# Reading a Nanobody Interface, One Mutation at a Time

The target is 3-oxoacyl-[acyl-carrier-protein] reductase from *Rotaria sordida*, and the binder is a nanobody; each chain is numbered sequentially from its first residue.

Target sequence: MSRNALVTGAARGIGRAIALHLARDGLNVAVNDIKRSSSGLNKVHQEIEKMGRKSVAITADVSVDKEVETMMQNAAKELGSLDVVVANAGIAQVKPIVDITTEDWDKIFAVNTRGVFL

Starting binder sequence: QVQLQESGGGLVQAGGSLRLSCAASGQTFSILTNGWFRQAPGKEREFVALIIKVIRFTYYADSVQGRFTISRDNAETTVYLQMNSLKPEDTAVYYCAATDEFPLDEEAAYDYWGQGTQVTVSS

This is the structural model for those sequences.
Amino acid sequence: MSRNALVTGAARGIGRAIALHLARDGLNVAVNDIKRSSSGLNKVHQEIEKMGRKSVAITADVSVDKEVETMMQNAAKELGSLDVVVANAGIAQVKPIVDITTEDWDKIFAVNTRGVFL
Amino acid sequence: QVQLQESGGGLVQAGGSLRLSCAASGQTFSILTNGWFRQAPGKEREFVALIIKVIRFTYYADSVQGRFTISRDNAETTVYLQMNSLKPEDTAVYYCAATDEFPLDEEAAYDYWGQGTQVTVSS
């Protein structure tokens, strides 16, 4: 089974580099950035799919808790789970996460202000 | 708490090589990202390289890409910066840094810092 990742701030710079690295390493990768960066984000999305990995591009402002909650739900829905979250949009916190059931989402969003799940 | 100690700096001719070492001690099990920064005289400290071992990821400043390599030893207590094809503009004090947060190429993300080691590249 492929592992699934989300990378925030992925349209350029180190976030883009991490997203492409994880895809080359065999992960499916959801990518996020702000709406202003959507052109660069879509290019990263397309690059990951050309590698043969599943991807989704999600615009959200990670400083807004509700947008982070919606982004996490959408990424997990589209990919089936999230195993790795890279919080590169100005908050550099990533921890391995376990497979997440629907019942566990409220618990995850209670700690979501760190941008990291255990 | 984590203590970092750089070594391996010195004087080298342009085109030469040096390997810097960063020994970590203390509560190092939580360190997620190791980085190298440098500060030339009269300039702000700038990012050089980082490594995130858990995802096998390395990342470099454009100015050193292809010339410098960051790595960790087998015991994972020492981080190295292999610097090849050195140029006079690489002259700086080099600092190792560490954090248990994921990765920024910005110094503000790093919690622990070494004292620095001088690298001087003569022309």

Every structure and every binding outcome below comes from computer prediction; nothing has been measured in a lab.

## 1. F102A + L104S

Both mutations fall in the binder's CDR3. In the starting design, the binder's Phe102 rests against the target's Gln93 and Val94, while the binder's Leu104 has no steady contact with the target.

Let's talk about F102A + L104S: the pair is predicted to help binding, and it becomes the running best. The binder shifts in its modelled pose. Ala102 now only grazes the target's Ala87, and Ser104 only grazes the target's Ile14. The binder's Asp105 settles against Ile14, while its Leu50 loosens its hold there. Perhaps trimming two bulky side chains lets CDR3 sit differently, but the two changes can't be separated.

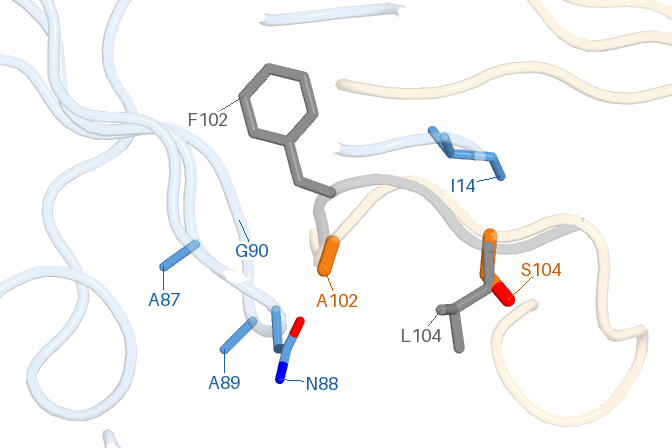
F102A + L104S near the target's Ile14, Ala87, Asn88, Ala89 and Gly90, with the old side chains gray, the new ones orange and the target's residues blue. Here and below, any dashes link polar atoms that lie close in one sampled model; only those that persist from model to model count as bonds in the text.

## 2. S104N + D105L

These neighbors are also in CDR3. In the running best, the binder's Ser104 lightly touches the target's Ile14, and the binder's Asp105 packs against that same isoleucine.

S104N + D105L vs. the running best, in predicted binding: a large advantage to the running best, which stays in place. Asn104 has no steady contact, and Leu105 makes only a light one with Ile14. Greasy leucine might look like a better partner for isoleucine than charged aspartate, so side-chain chemistry alone doesn't explain this result. The pose also moves, and the pair can't be split.

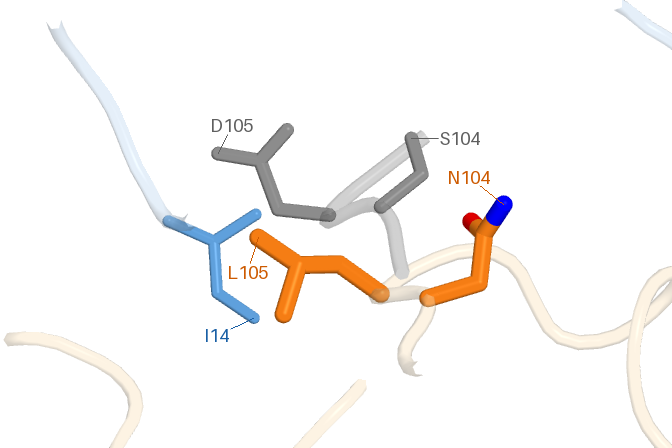
S104N + D105L beside the target's Ile14.

## 3. L50T

The binder's Leu50, in CDR2, has a light contact with the target's Ile14. This mutation swaps a greasy side chain for a smaller, more polar one.

The interface with the target after L50T is predicted to be less stable, so the running best is unchanged. Thr50 still touches Ile14 lightly, though the pose shifts. The likely reason is that threonine offers isoleucine less greasy surface than leucine does.

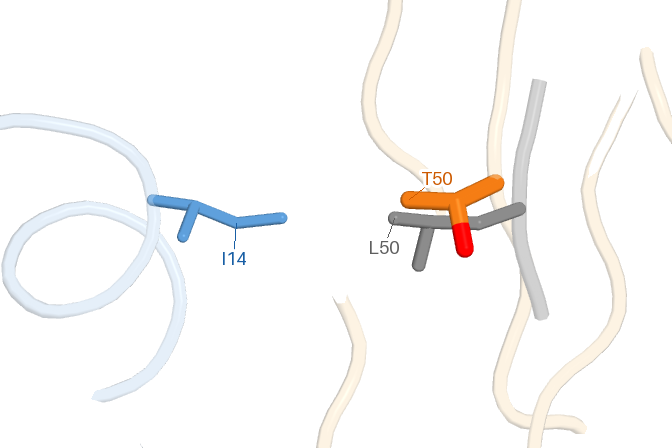
L50T beside the target's Ile14.

## 4. V54A + E101K

The binder's Val54, in CDR2, packs against the target's Phe109. The binder's Glu101, in CDR3, has no steady contact. One mutation shortens a greasy side chain; the other turns a negative charge positive.

Let's talk about V54A + E101K: together they are predicted to improve binding, and the pair is carried forward as the new running best. Ala54 gives up the Phe109 contact, while Lys101 brushes the target's Ala89 and Gly90. The pose shifts, and the binder's Pro103 now packs on the target's Ile91. That new greasy contact may help offset the lost one, but the model doesn't show which mutation deserves the credit.

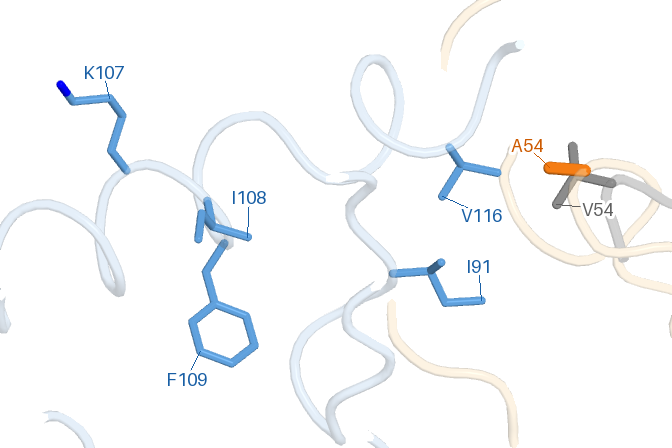
V54A near the target's Ile91, Lys107, Ile108, Phe109 and Val116.

## 5. F57T + S104Y

The binder's Phe57, in CDR2, lies against the target's Ala17, Ile18 and His21, all on one helix. The binder's Ser104, in CDR3, lightly touches the target's Ile14.

F57T + S104Y vs. the running best, in predicted binding: a large advantage to the running best, which is kept. The model can't place this variant reliably, so there are no new contacts to interpret. Losing the broad aromatic ring at 57 is a plausible cause, since small, polar threonine can't cover the same surface. The added tyrosine could also contribute.

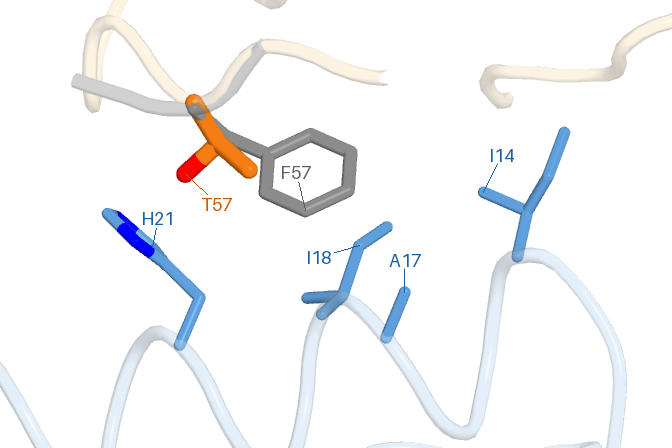
F57T, with the variant laid onto the earlier design's pose, near the target's Ile14, Ala17, Ile18 and His21.

## 6. F57L

Here position 57 changes alone. The binder's Phe57 still packs on the target's Ala17, Ile18 and His21, and leucine would keep the greasy character but lose the ring.

The interface with the target after F57L is predicted to be much less stable, and the running best stands. Leu57 reaches the same three target residues, yet the pose shifts around it. The binder's Arg56 loses both its backbone hydrogen bond to the target's His21 and its salt bridge with the target's Asp25. The binder's Ile55 trades Leu22 for His21, Leu50 packs on Ile14, and Ile52 packs on Ile18. Leucine's lack of an aromatic ring probably matters, because greasiness alone doesn't preserve the arrangement.

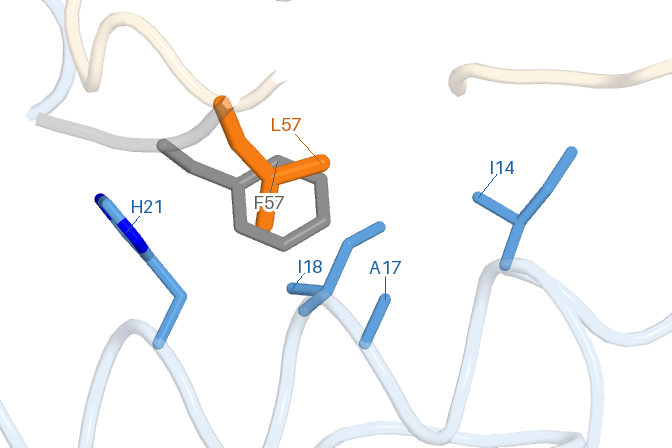
F57L near the target's Ile14, Ala17, Ile18 and His21.

## 7. A109G

The binder's Ala109 lies in CDR3 and has no steady contact with the target. The mutation removes its single methyl group.

Let's talk about A109G: it isn't predicted to change binding noticeably, so the running best remains. Gly109 makes no steady contact either. A tiny change away from the interface would be expected to matter little.

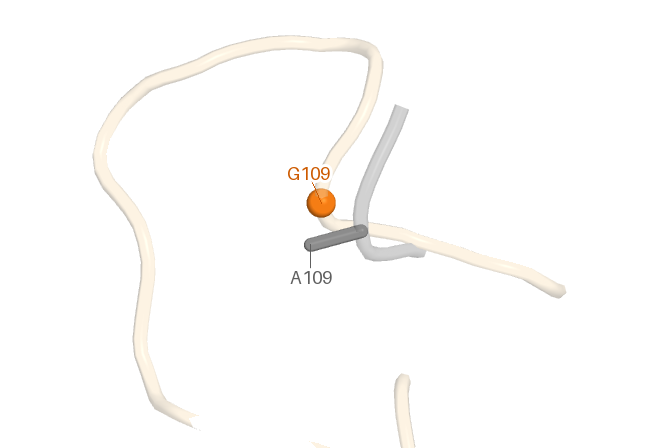
A109G, where no target residue is close enough to be drawn.

## 8. F29Y + Y59L

The binder's Phe29, in CDR1, has no steady contact. The binder's Tyr59, in CDR2, packs on the target's Ile14 and Ala17.

F29Y + Y59L vs. the running best, in predicted binding: the advantage goes to the running best, which is retained. Tyr29 brushes the target's Arg114, while Leu59 keeps Ile14 but loses Ala17. As the pose shifts, the binder's Pro103 lets go of Ile91 and its Asp105 lets go of Ile14. The loss of the ring at 59 is a reasonable suspect, though F29Y came along with it.

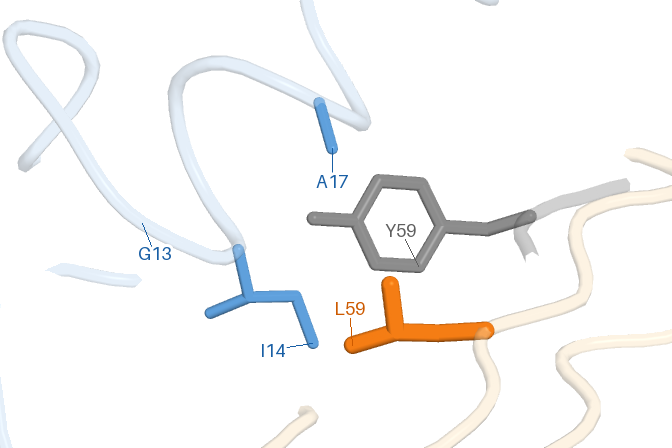
Y59L near the target's Gly13, Ile14 and Ala17.

## 9. L32M + I55L

The binder's Leu32, in CDR1, packs on the target's Gly90 and Ile91. The binder's Ile55, in CDR2, packs on the target's Leu22, and its backbone hydrogen-bonds to the target's His21.

The interface with the target after L32M + I55L is predicted to be about as stable as before, and the running best isn't replaced. Met32 keeps Ile91 but not Gly90, and Leu55 keeps both of its predecessor's contacts. Both mutations exchange one greasy side chain for another of similar size, which probably explains the tie.

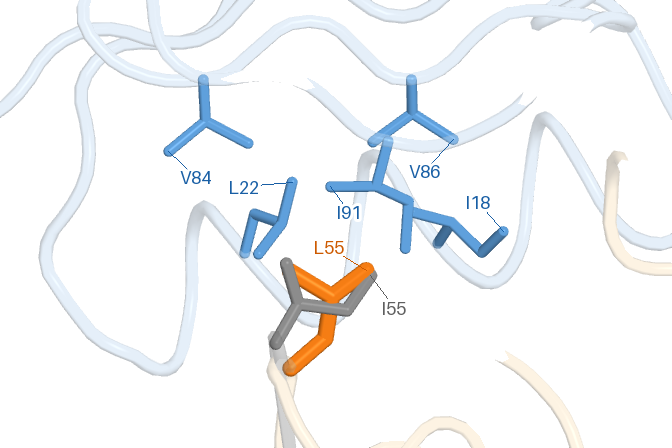
I55L near the target's Ile18, Leu22, Val84, Val86 and Ile91.

## 10. F29G + Y59F

The binder's Phe29 still has no steady contact, and the binder's Tyr59 still packs on the target's Ile14 and Ala17. Y59F removes only a hydroxyl group and keeps the ring.

Let's talk about F29G + Y59F: binding is predicted to stay about the same, and the running best carries on. Phe59 packs on the same two target residues, and Gly29 touches nothing steadily. The ring at 59 seems to matter more than its hydroxyl, with the caution that two positions changed.

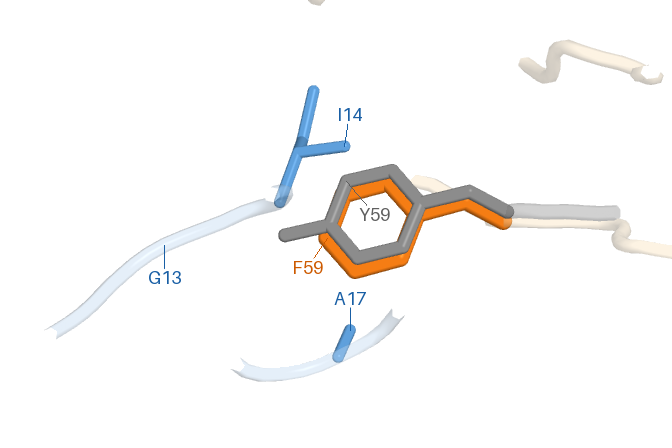
Y59F near the target's Gly13, Ile14 and Ala17.

## 11. K53P

The binder's Lys53 sits in CDR2, without a steady contact to the target. Proline removes its positive charge and is a more rigid residue.

K53P vs. the running best, in predicted binding: the advantage goes to the variant, which becomes the new running best. Pro53 makes no steady contact either, though the pose shifts. The benefit must therefore be indirect; a stiffer CDR2 is one possibility, but the contacts don't establish it.

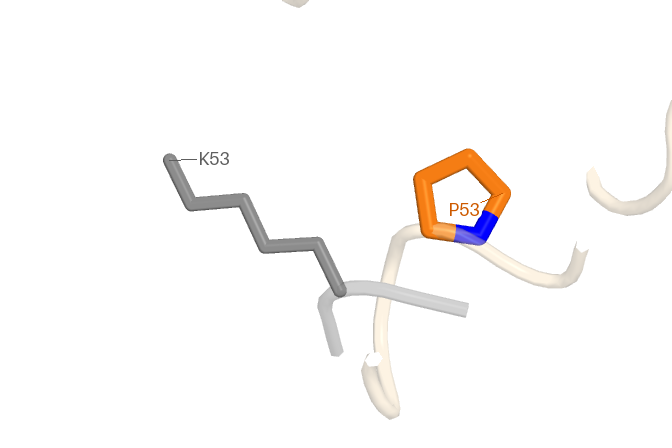
K53P, where no target residue is close enough to be drawn.

## 12. F57L + Y59L

Both aromatic residues of CDR2 change at once. The binder's Phe57 packs on the target's Ala17, Ile18 and His21, and the binder's Tyr59 packs on Ile14 and Ala17.

The interface with the target after F57L + Y59L is predicted to be much less stable, so the running best holds. The model gives no trustworthy placement, leaving no new contacts to read. Losing two rings that face the same helix is the likely problem.

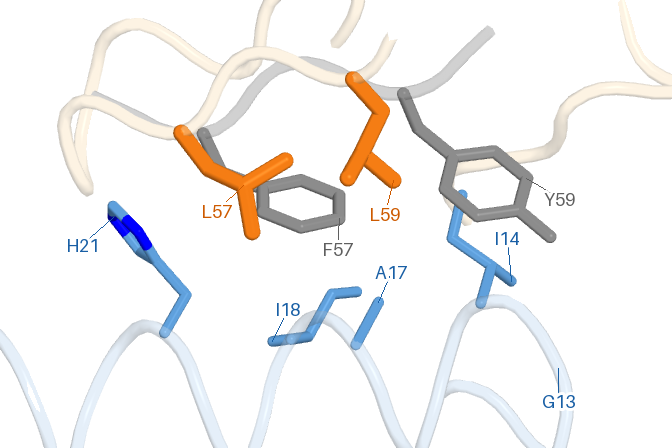
F57L + Y59L near the target's Gly13, Ile14, Ala17, Ile18 and His21.

## 13. F57L

This is the mutation from step 6, now made with Pro53 present. The binder's Phe57 again packs on the target's Ala17, Ile18 and His21.

Let's talk about F57L in this setting: it is predicted to hurt binding badly, and the running best is unchanged. Leu57 keeps Ile18 and His21 but loses Ala17. The shifted pose adds contacts from the binder's Leu50 to Ile14, Ile52 to Ile18, and Tyr59 to Gly13. These don't make up for the change, which again suggests that leucine is a poor stand-in for the aromatic ring.

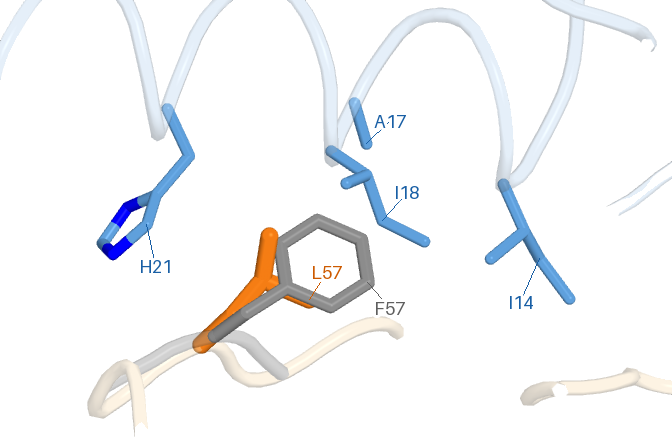
F57L, made with Pro53 present, near the target's Ile14, Ala17, Ile18 and His21.

## 14. L32Q + F57R

The binder's Leu32, in CDR1, now only lightly touches the target's Phe109. The binder's Phe57 keeps its place against the target's Ala17, Ile18 and His21. Both mutations replace greasy side chains with polar ones, and arginine adds a positive charge.

L32Q + F57R vs. the running best, in predicted binding: a large advantage to the running best, which is kept. No reliable pose emerges. A charged side chain is probably a poor match for the greasy surface of Ala17 and Ile18, although L32Q may share the blame.

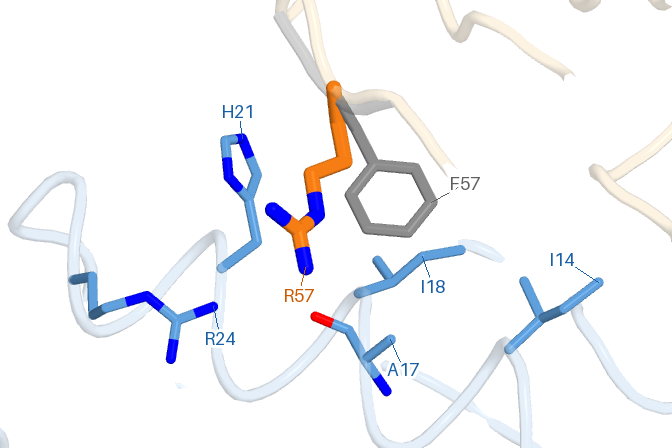
F57R, with the variant laid onto the earlier design's pose, near the target's Ile14, Ala17, Ile18, His21 and Arg24.

## 15. Y59M + S104Y

The binder's Tyr59 packs on the target's Ile14 and Ala17, and the binder's Ser104 lightly touches Ile14. One mutation removes a ring from CDR2, and the other adds one to CDR3.

The interface with the target after Y59M + S104Y is predicted to be much less stable, and the running best stays. Met59 keeps Ile14 but loses Ala17, while Tyr104 and the binder's Phe57 both now pack on Ile14. More contact with one isoleucine doesn't rescue the shifted pose. Losing the ring at 59, crowding at 104, or both could be responsible.

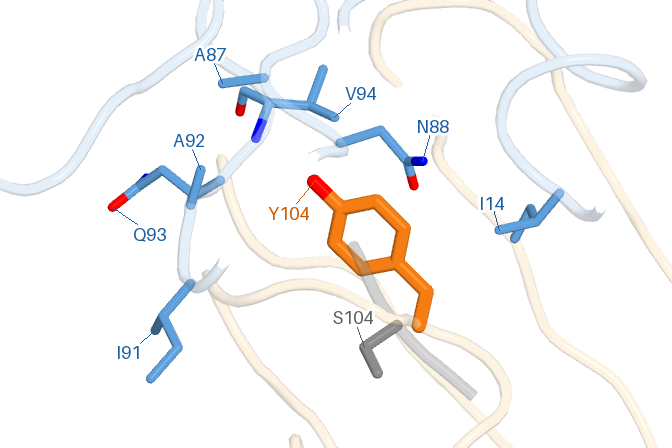
S104Y near the target's Ile14, Ala87, Asn88, Ile91, Ala92, Gln93 and Val94.

## The final design

The overall best is the design reached at step 11, which carries F102A, L104S, V54A, E101K and K53P. It is predicted to bind far better than the starting design.

Final binder sequence: QVQLQESGGGLVQAGGSLRLSCAASGQTFSILTNGWFRQAPGKEREFVALIIPAIRFTYYADSVQGRFTISRDNAETTVYLQMNSLKPEDTAVYYCAATDKAPSDEEAAYDYWGQGTQVTVSS

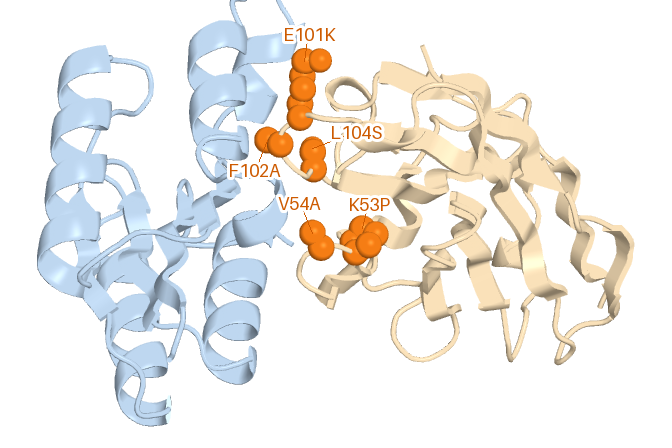
The whole final complex, with the target pale blue, the binder pale orange and the side chains that differ from the start shown as orange spheres.

## What this target wants from a binder

The predictions favor a CDR2 that lies along the target helix containing Ile14, Ala17, Ile18 and His21. Position 57 is the clearest case: keep phenylalanine. Leucine alone fared far worse twice, and threonine and arginine did so alongside other mutations. Position 59 also seems to want an aromatic ring. Phenylalanine matched tyrosine, whereas leucine and methionine appeared only in losing variants, always with a second mutation.

Around these rings, position 55 suits a greasy side chain, either isoleucine or leucine. At position 50, leucine is favored over threonine. Arg56 was never mutated, but its positive charge suits the target's Asp25, so keeping it is sensible.

In CDR3, the evidence favors restraint. Small residues at 102 and 104 arrived together in an improvement, and both variants with tyrosine at 104 did far worse, though never with that mutation alone. Asp105 is best left in place, since its only replacement came in a losing pair. Finally, a residue need not touch the target to matter: proline at 53 helped on its own, while glycine at 109 made no real difference.